The target is the CP-type G domain of the small ribosomal subunit biogenesis GTPase RsgA from Lactobacillus acidophilus.

Target sequence: INRIGRPAVANVSHVLLVISAVEPDFSLELLDRFLTFFSWQKVNVTIYLSKADLISEQRLNEIKESLDYYQKIGYPVFIDYHHLEEKIGDMIKDNQIWTLAGQSGAGKSTLLNHLKKDANQTTGAISTSLNRGKHTTRKVELFKLGHGFLADTPGFSSI

Starting minibinder sequence: DWKMRKEIQMLKGQIKVLVDELEKFYDPDVDDFQFFFVLNFSKAIIDIIEEADEETSEDDLEDMLELAKIAKQSLQELIAIKKAAQ

Computed backbone of the complex, before any changes:
Amino acid sequence: INRIGRPAVANVSHVLLVISAVEPDFSLELLDRFLTFFSWQKVNVTIYLSKADLISEQRLNEIKESLDYYQKIGYPVFIDYHHLEEKIGDMIKDNQIWTLAGQSGAGKSTLLNHLKKDANQTTGAISTSLNRGKHTTRKVELFKLGHGFLADTPGFSSI
Amino acid sequence: DWKMRKEIQMLKGQIKVLVDELEKFYDPDVDDFQFFFVLNFSKAIIDIIEEADEETSEDDLEDMLELAKIAKQSLQELIAIKKAAQ
């Protein structure tokens, strides 16, 4: 059965959404806008809360309570990027491309760098980025992760 | 190695044609974000392949081949959706 009259494009179907706890401040309104947009686009979302170490434990617990609702309705939620590559890698199937999205300044580059570093250390093989300095425009960077690829595209940063 | 390079170049040509075809149908005011993403992803793959040279590693060529196959399949699926909606 088609999603709004068309089949899903299965290979490009998942977003790792970075939402900051602070700088910029955590906003449920912003999170809802992202999730509504991606749900309309028939794209699956995994939520990553960045910068959790920069807020009080009380504030973090308030945010976790808010995120618990989203986890219960089907959005995986991660706060700790240690071992995140292993967890995300288990979710990425052959030939899938996951992409990063989130507000400017939310920590997408920091998370991407950790995921690339962990992938290299875990595999022991050469983890390849097709953007090894010669291929890059600022438009797309692609990295092998798990059984598929992770993309960083500017198109999602404007959302 | 030479077979893989030949296949990558063939796929690049096919992707260029499919991108041109999908862009004729694409309307940013109407079409959803998945069309936008697939178009930009496919264009990036073309650029990556065009920057490949004789020093490009076999591992990078394997990744290019896999990505090119994904781009071709995704473009074909979106074009089919657009043609069915006409």
């Amino acid at each position: 059965i088609n999603r709004i009259g068309r089949p899903a494009v299965a290979n490009v179907s998942h977003v790792l959404l970075v939402i900051s706890a602070v700088e910029p401040d955590f906003s449920l309104e912003l999170l809802d806008r992202f999730l509504t947009f991606f749900s309309w686009q028939k794209v699956n979302v995994t939520i990553y809360l960045s910068k959790a170490d920069l807020i009080s434990e009380q504030r973090l617990n308030e945010i976790k309570e808010s995120l618990d609702y989203y986890q219960k309705i089907g959005y995986p939620v991660f706060i700790d990027y240690h071992h995140l590559e292993e967890k995300i890698g288990d979710m990425i199937k052959d030939n899938q491309i996951w992409t990063l999205a989130g507000q400017s300044g939310a920590g997408k580059s920091t998370l991407l760098n950790h995921l690339k570093k962990d992938a290299n250390q875990t595999t022991g093989a050469i983890s390849t980025s097709l953007n090894r300095g010669k291929h890059t425009t600022r438009k797309v960077e692609l990295f092998k992760l798990g059984h598929g690829f992770l993309a960083d595209t500017p198109g999602f940063s404007s959302i | 190695d030479w077979k893989m390079r030949k296949e990558i170049q063939m796929l690049k040509g096919q992707i260029k044609v499919l991108v041109d075809e999908l862009e004729k149908f694409y309307d940013p005011d109407v079409d959803d974000f998945q069309f936008f993403f697939v178009l930009n992803f496919s264009k990036a793959i073309i650029d990556i392949i065009e920057e490949a040279d004789e020093e490009t590693s076999e591992d990078d060529l394997e990744d290019m081949l896999e990505l090119a196959k994904i781009a071709k399949q995704s473009l074909q699926e979106l074009i089919a959706i657009k043609k069915a909606a006409q």

All structures and binding outcomes described here are computed predictions rather than measurements.

The first variant, I48L+E77I, alters binder helices 2 and 3. The starting design, which serves as the reference, has no reliable placement on the target, so neither original residue has assignable contacts. The variant is predicted to bind just as poorly and is not kept.

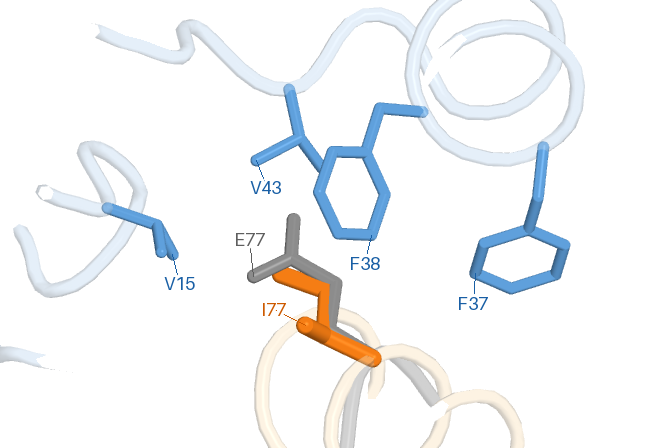
E77I near target V15, F37, F38 and V43, with the old binder overlaid on the new pose (old side chain gray, new orange, target residues blue). Throughout, dashed lines are the polar contacts of just the one model drawn; some don't hold up in repeat predictions, and the text doesn't count them.

D59Y replaces an acidic residue of helix 3, its partners unknown, with an aromatic one. The prediction hardly moves. The binding mode remains uncertain, and the reference stands.

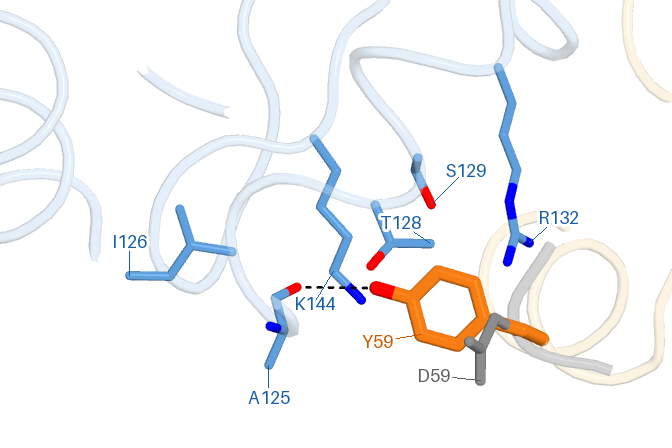
D59Y with target I126, T128, S129, R132 and K144.

W2N puts a small amide in place of a tryptophan without defined contacts in helix 1. It comes out level in the prediction, still lacks a settled position, and is dropped.

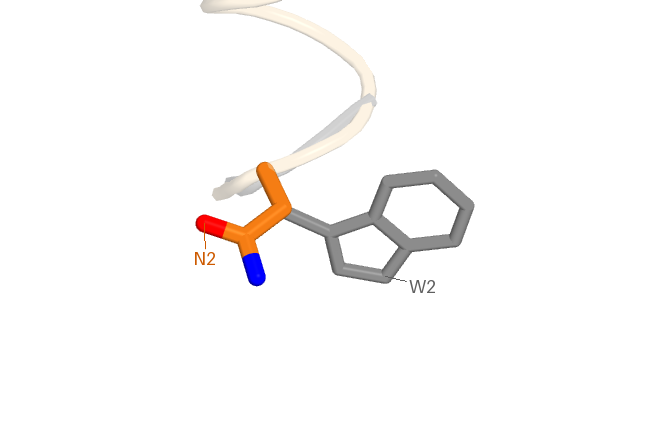
W2N, with the old binder overlaid on the new pose and no target residue near enough to draw.

D1N+F37L+L67E+E77Q changes the N-terminus and helices 2 and 3, again at residues with unassigned partners. Predicted binding stays equally poor, and the reference is retained. Without a dependable complex, little can be said about the individual changes.

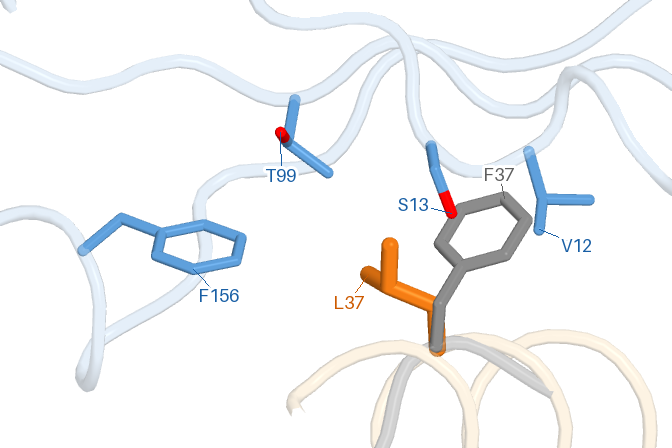
F37L near target V12, S13, T99 and F156, with the old binder overlaid on the new pose.

F33Q+Q34W+N40I+D63T redistributes polar and nonpolar groups on helix 2 and removes a charge from helix 3, where prior contacts are likewise unknown. This variant fares no better in the prediction, leaves the docking unresolved, and is set aside.

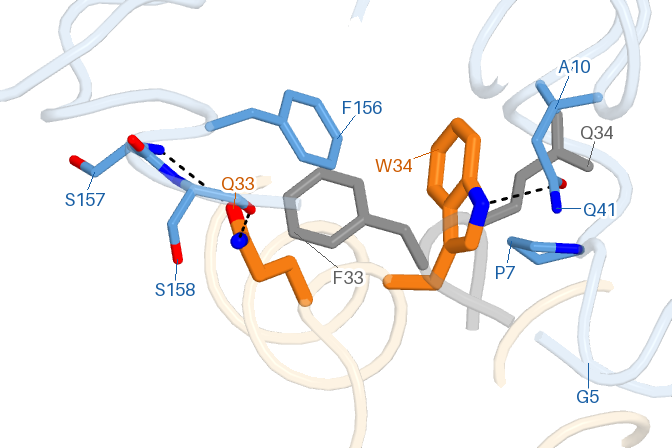
Q34W and F33Q with target P7, A10, Q41 and F156.

N40V+E51Q+I70S+S74I changes two residues each in helices 2 and 3, none with established partners. The complex is predicted to be as weak as before. No clear interface forms, and the starting design remains the reference.

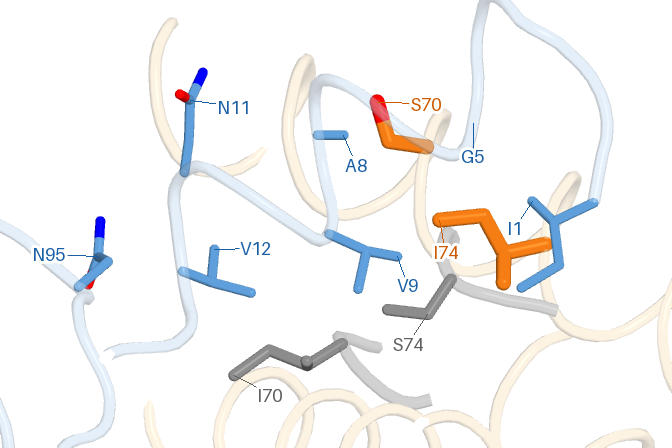
S74I and I70S with target A8, V9, N11, V12 and N95.

L78M exchanges a branched side chain in helix 3, also without defined contacts, for a longer, flexible one. The variant is predicted to bind better and becomes the reference. The binder now has a defined placement, with its M78 resting against target V9. Methionine may adapt to this nonpolar loop residue more easily than leucine, although one contact hardly explains the settling of a whole interface.

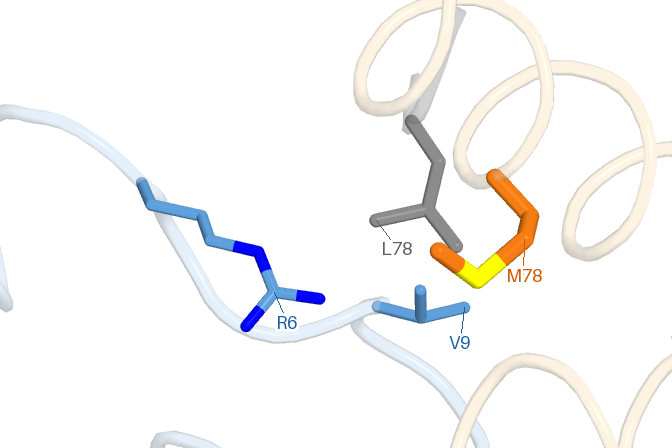
L78M with target R6 and V9.

In F41I+E66Q, the original F41 on helix 2 lies against target I97 and L142, and E66 on helix 3 against target F149. The pair comes out far ahead in the prediction and is carried forward. Binder I41 only grazes target I97, V140, L142 and A151. Binder Q66 keeps the F149 contact and hydrogen bonds to target K144 and the backbone of D94 and H147. Binder L67 gains contact with target I97, while binder F37 loses it. Unlike glutamate, glutamine can donate hydrogen bonds to backbone carbonyls, and the smaller isoleucine may let the helices seat better on the target's strands. Either change, or both, could account for the gain.

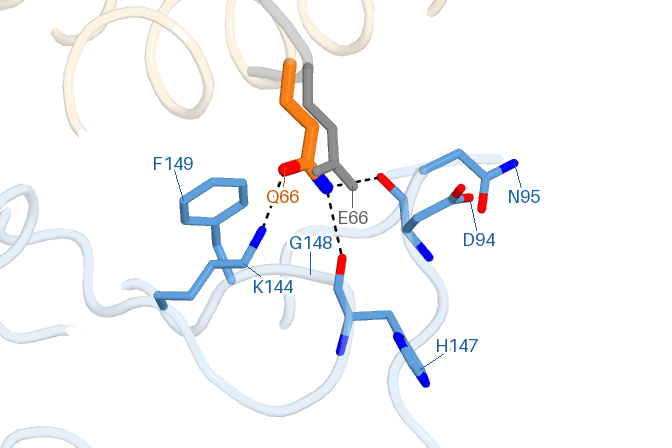
E66Q with target D94, K144, H147 and F149.

F37L alters a helix 2 residue that touches target V12, T99 and A151. The change is predicted to stabilize the complex and joins the reference. Leucine keeps V12 and T99, while binder F33 reaches target I159 and binder V38 meets target V9. A smaller hydrophobe plausibly helps its neighbors fit. The same change brought no benefit earlier, but it then had different companions and no defined interface to refine.

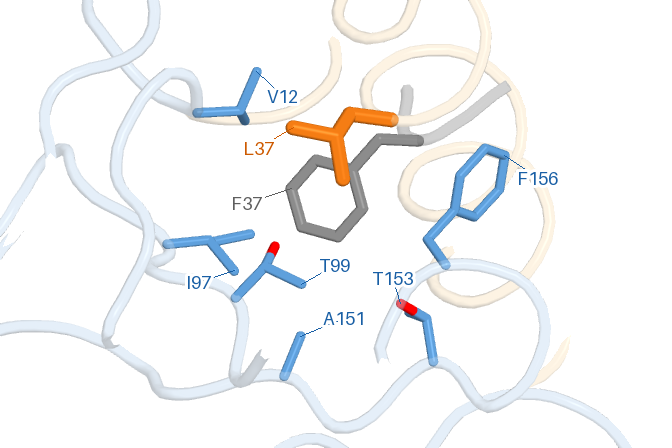
F37L with target V12, T99, A151 and F156.

A44F enlarges a helix 2 residue whose methyl group contacts target V140. The variant is predicted to bind worse and is rejected. The ring reaches target L130, R138, V140, E141 and L142, but binder D32 loses its salt bridge to target R6, and the contacts just gained by binder F33 and V38 disappear. Bulk here probably displaces the helix at a cost to the rest of the interface.

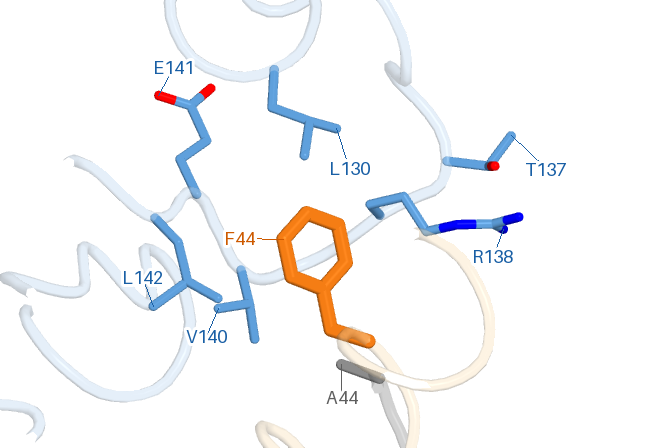
A44F with target L130, R138, V140, E141 and L142.

D31N+F33L+F36D+L37F covers the start of helix 2 and the preceding loop. In the reference, the backbones of binder D31 and F33 hydrogen bond to target Q41, and the F33 ring sits among target V15, F37, F38, V43, F156 and I159. Binder F36 touches target F156, and binder L37 touches target V12 and T99. Predicted binding is about the same, so the reference holds. Both backbone bonds survive, and binder L33 retains the aromatic partners, but D36 has no lasting contact and the salt bridge to target R6 is lost. Binder F37 adds target V15, V43 and F156, so gains and losses may cancel.

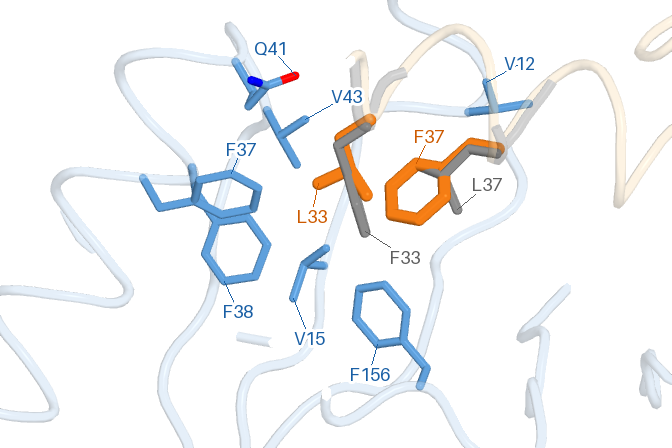
F33L and L37F with target V12, V15, F37, F38, Q41, V43 and F156.

Q34L+L37F removes a helix 2 amide that hydrogen bonds to target S13 and the backbone of P7, V9 and Q41, and enlarges the leucine beside target V12 and T99. It comes out neither ahead nor behind in the prediction and is not adopted. Binder L34 lies against target V9, V12 and S13, while binder F37 adds target A151 and F156. Nonpolar packing may compensate for the lost polar bonds, which again include the salt bridge to target R6.

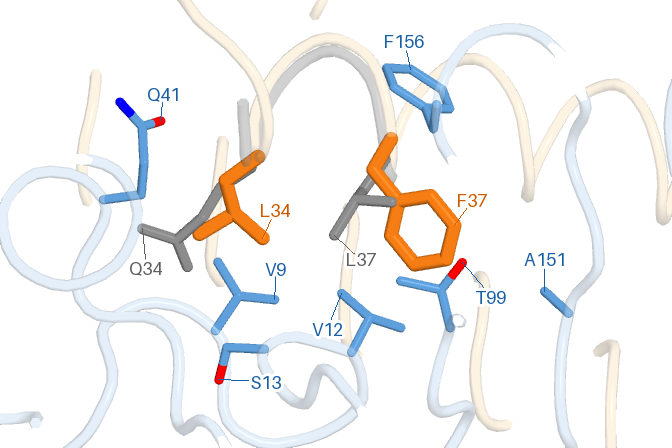
Q34L and L37F with target V9, V12, S13, T99, A151 and F156.

S74L replaces a helix 3 serine that only brushes target V9, N11 and V12. The predicted stability of the complex is essentially unchanged, and serine stays. Leucine makes fuller contact with target A8, V9 and V12, but the binder shifts and its D32 separates from target R6. That rearrangement may offset the local gain.

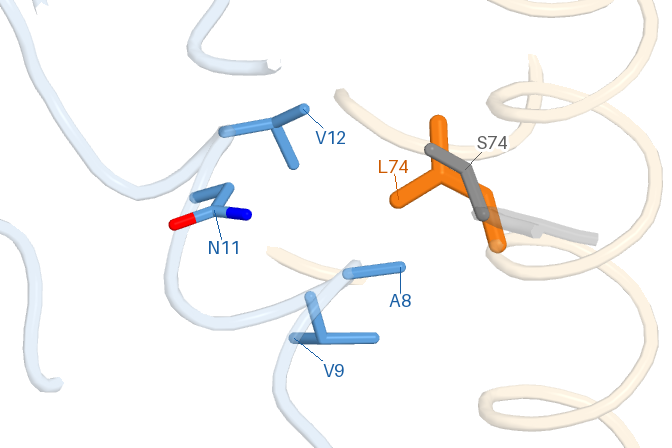
S74L with target A8, V9, N11 and V12.

F33L+F36D+N40A+M64I changes three helix 2 residues that touch target F156, with binder F33 also filling the patch around target F37 and F38. Binder M64, on helix 3, has no persistent target partner. The variant comes out slightly ahead in the prediction and becomes the reference. Binder L33 keeps target F37, F38, Q41 and F156, binder A40 lightly touches target V140, and D36 and I64 make no lasting contact. Elsewhere, binder V38 gains target V12 and binder S74 settles against target N11. Since F33L+F36D also appeared in a neutral variant, the small benefit may depend on the accompanying changes, but none is isolated.

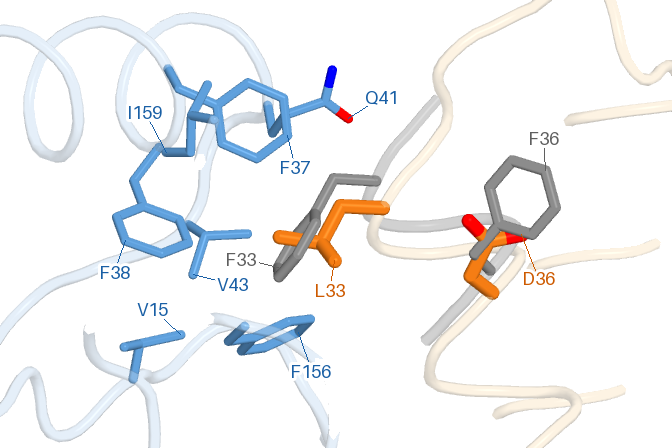
F33L and F36D with target F37, F38, Q41 and F156.

Q73S shortens a helix 3 residue in marginal contact with target N11. The variant is predicted to bind about as well as the reference and is not retained. Serine skims the same residue, suggesting that the longer amide contributes little.

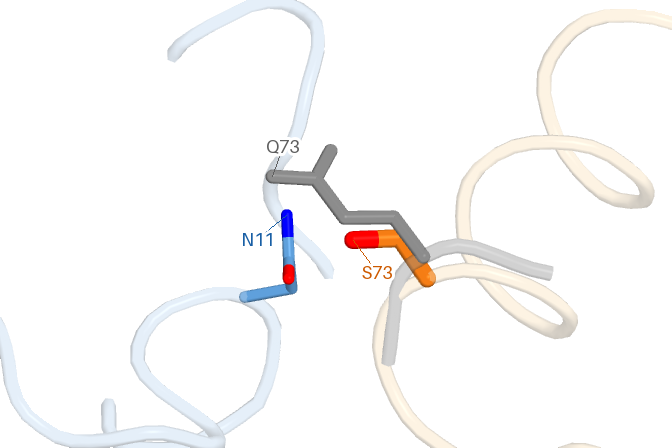
Q73S with target N11.

Q73D places a carboxylate at that same position beside target N11. This change is predicted to destabilize the complex slightly, so glutamine remains. Aspartate only grazes target A8, while binder D31 loses its backbone bond to target Q41 and binder L33 loses target F37. Because serine is tolerated, charge is a likelier cause than shortening, though the local contacts do not explain the loss.

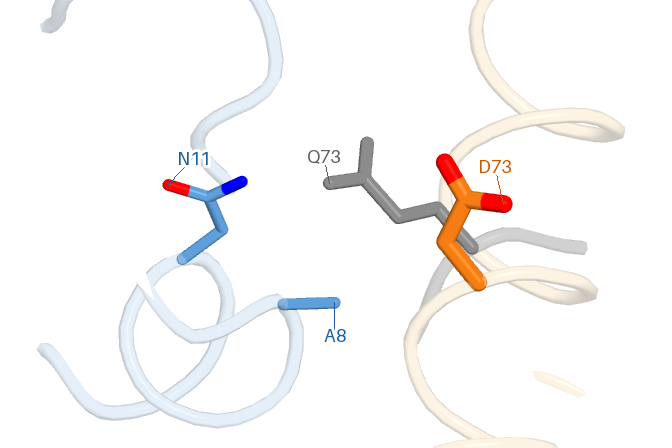
Q73D with target A8 and N11.

The best design carries F33L+F36D+F37L+N40A+F41I+M64I+E66Q+L78M. It has a confidently modelled interface and is predicted to bind far better than the start.

Final sequence: DWKMRKEIQMLKGQIKVLVDELEKFYDPDVDDLQFDLVLAISKAIIDIIEEADEETSEDDLEDILQLAKIAKQSLQEMIAIKKAAQ

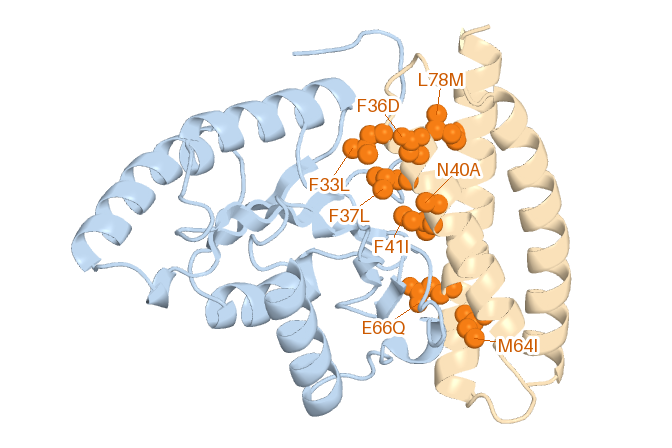
The final complex, with the target pale blue, the binder pale orange and side chains that differ from the start as orange spheres.

The predictions favor a binder that presents medium-sized hydrophobic side chains along two helices. On helix 2, binder L33 meets target F37, F38 and F156, and binder L37 meets target V12, T99 and F156. Phenylalanine is tolerated at both positions in some combinations, but leucine is preferred at 37 when compared alone. Binder I41, I45, I48, L67 and I70 cover the nonpolar surface formed by target I97, L130, L142 and F149. At binder position 78, beside target V9, flexible methionine is favored over leucine.

Polar contacts border this core. Binder Q66, favored together with I41, offers an amide to the target backbone at D94 and H147. Binder Q34 does likewise at target V9, Q41 and K42, although leucine can replace it alongside L37F. Binder D32 and D63 form salt bridges with target R6 and K144, respectively. The predictions favor keeping binder position 44 small and, more weakly, avoiding aspartate at 73. They give no reward for added bulk at 44 or 74 that gains local packing while disturbing contacts elsewhere.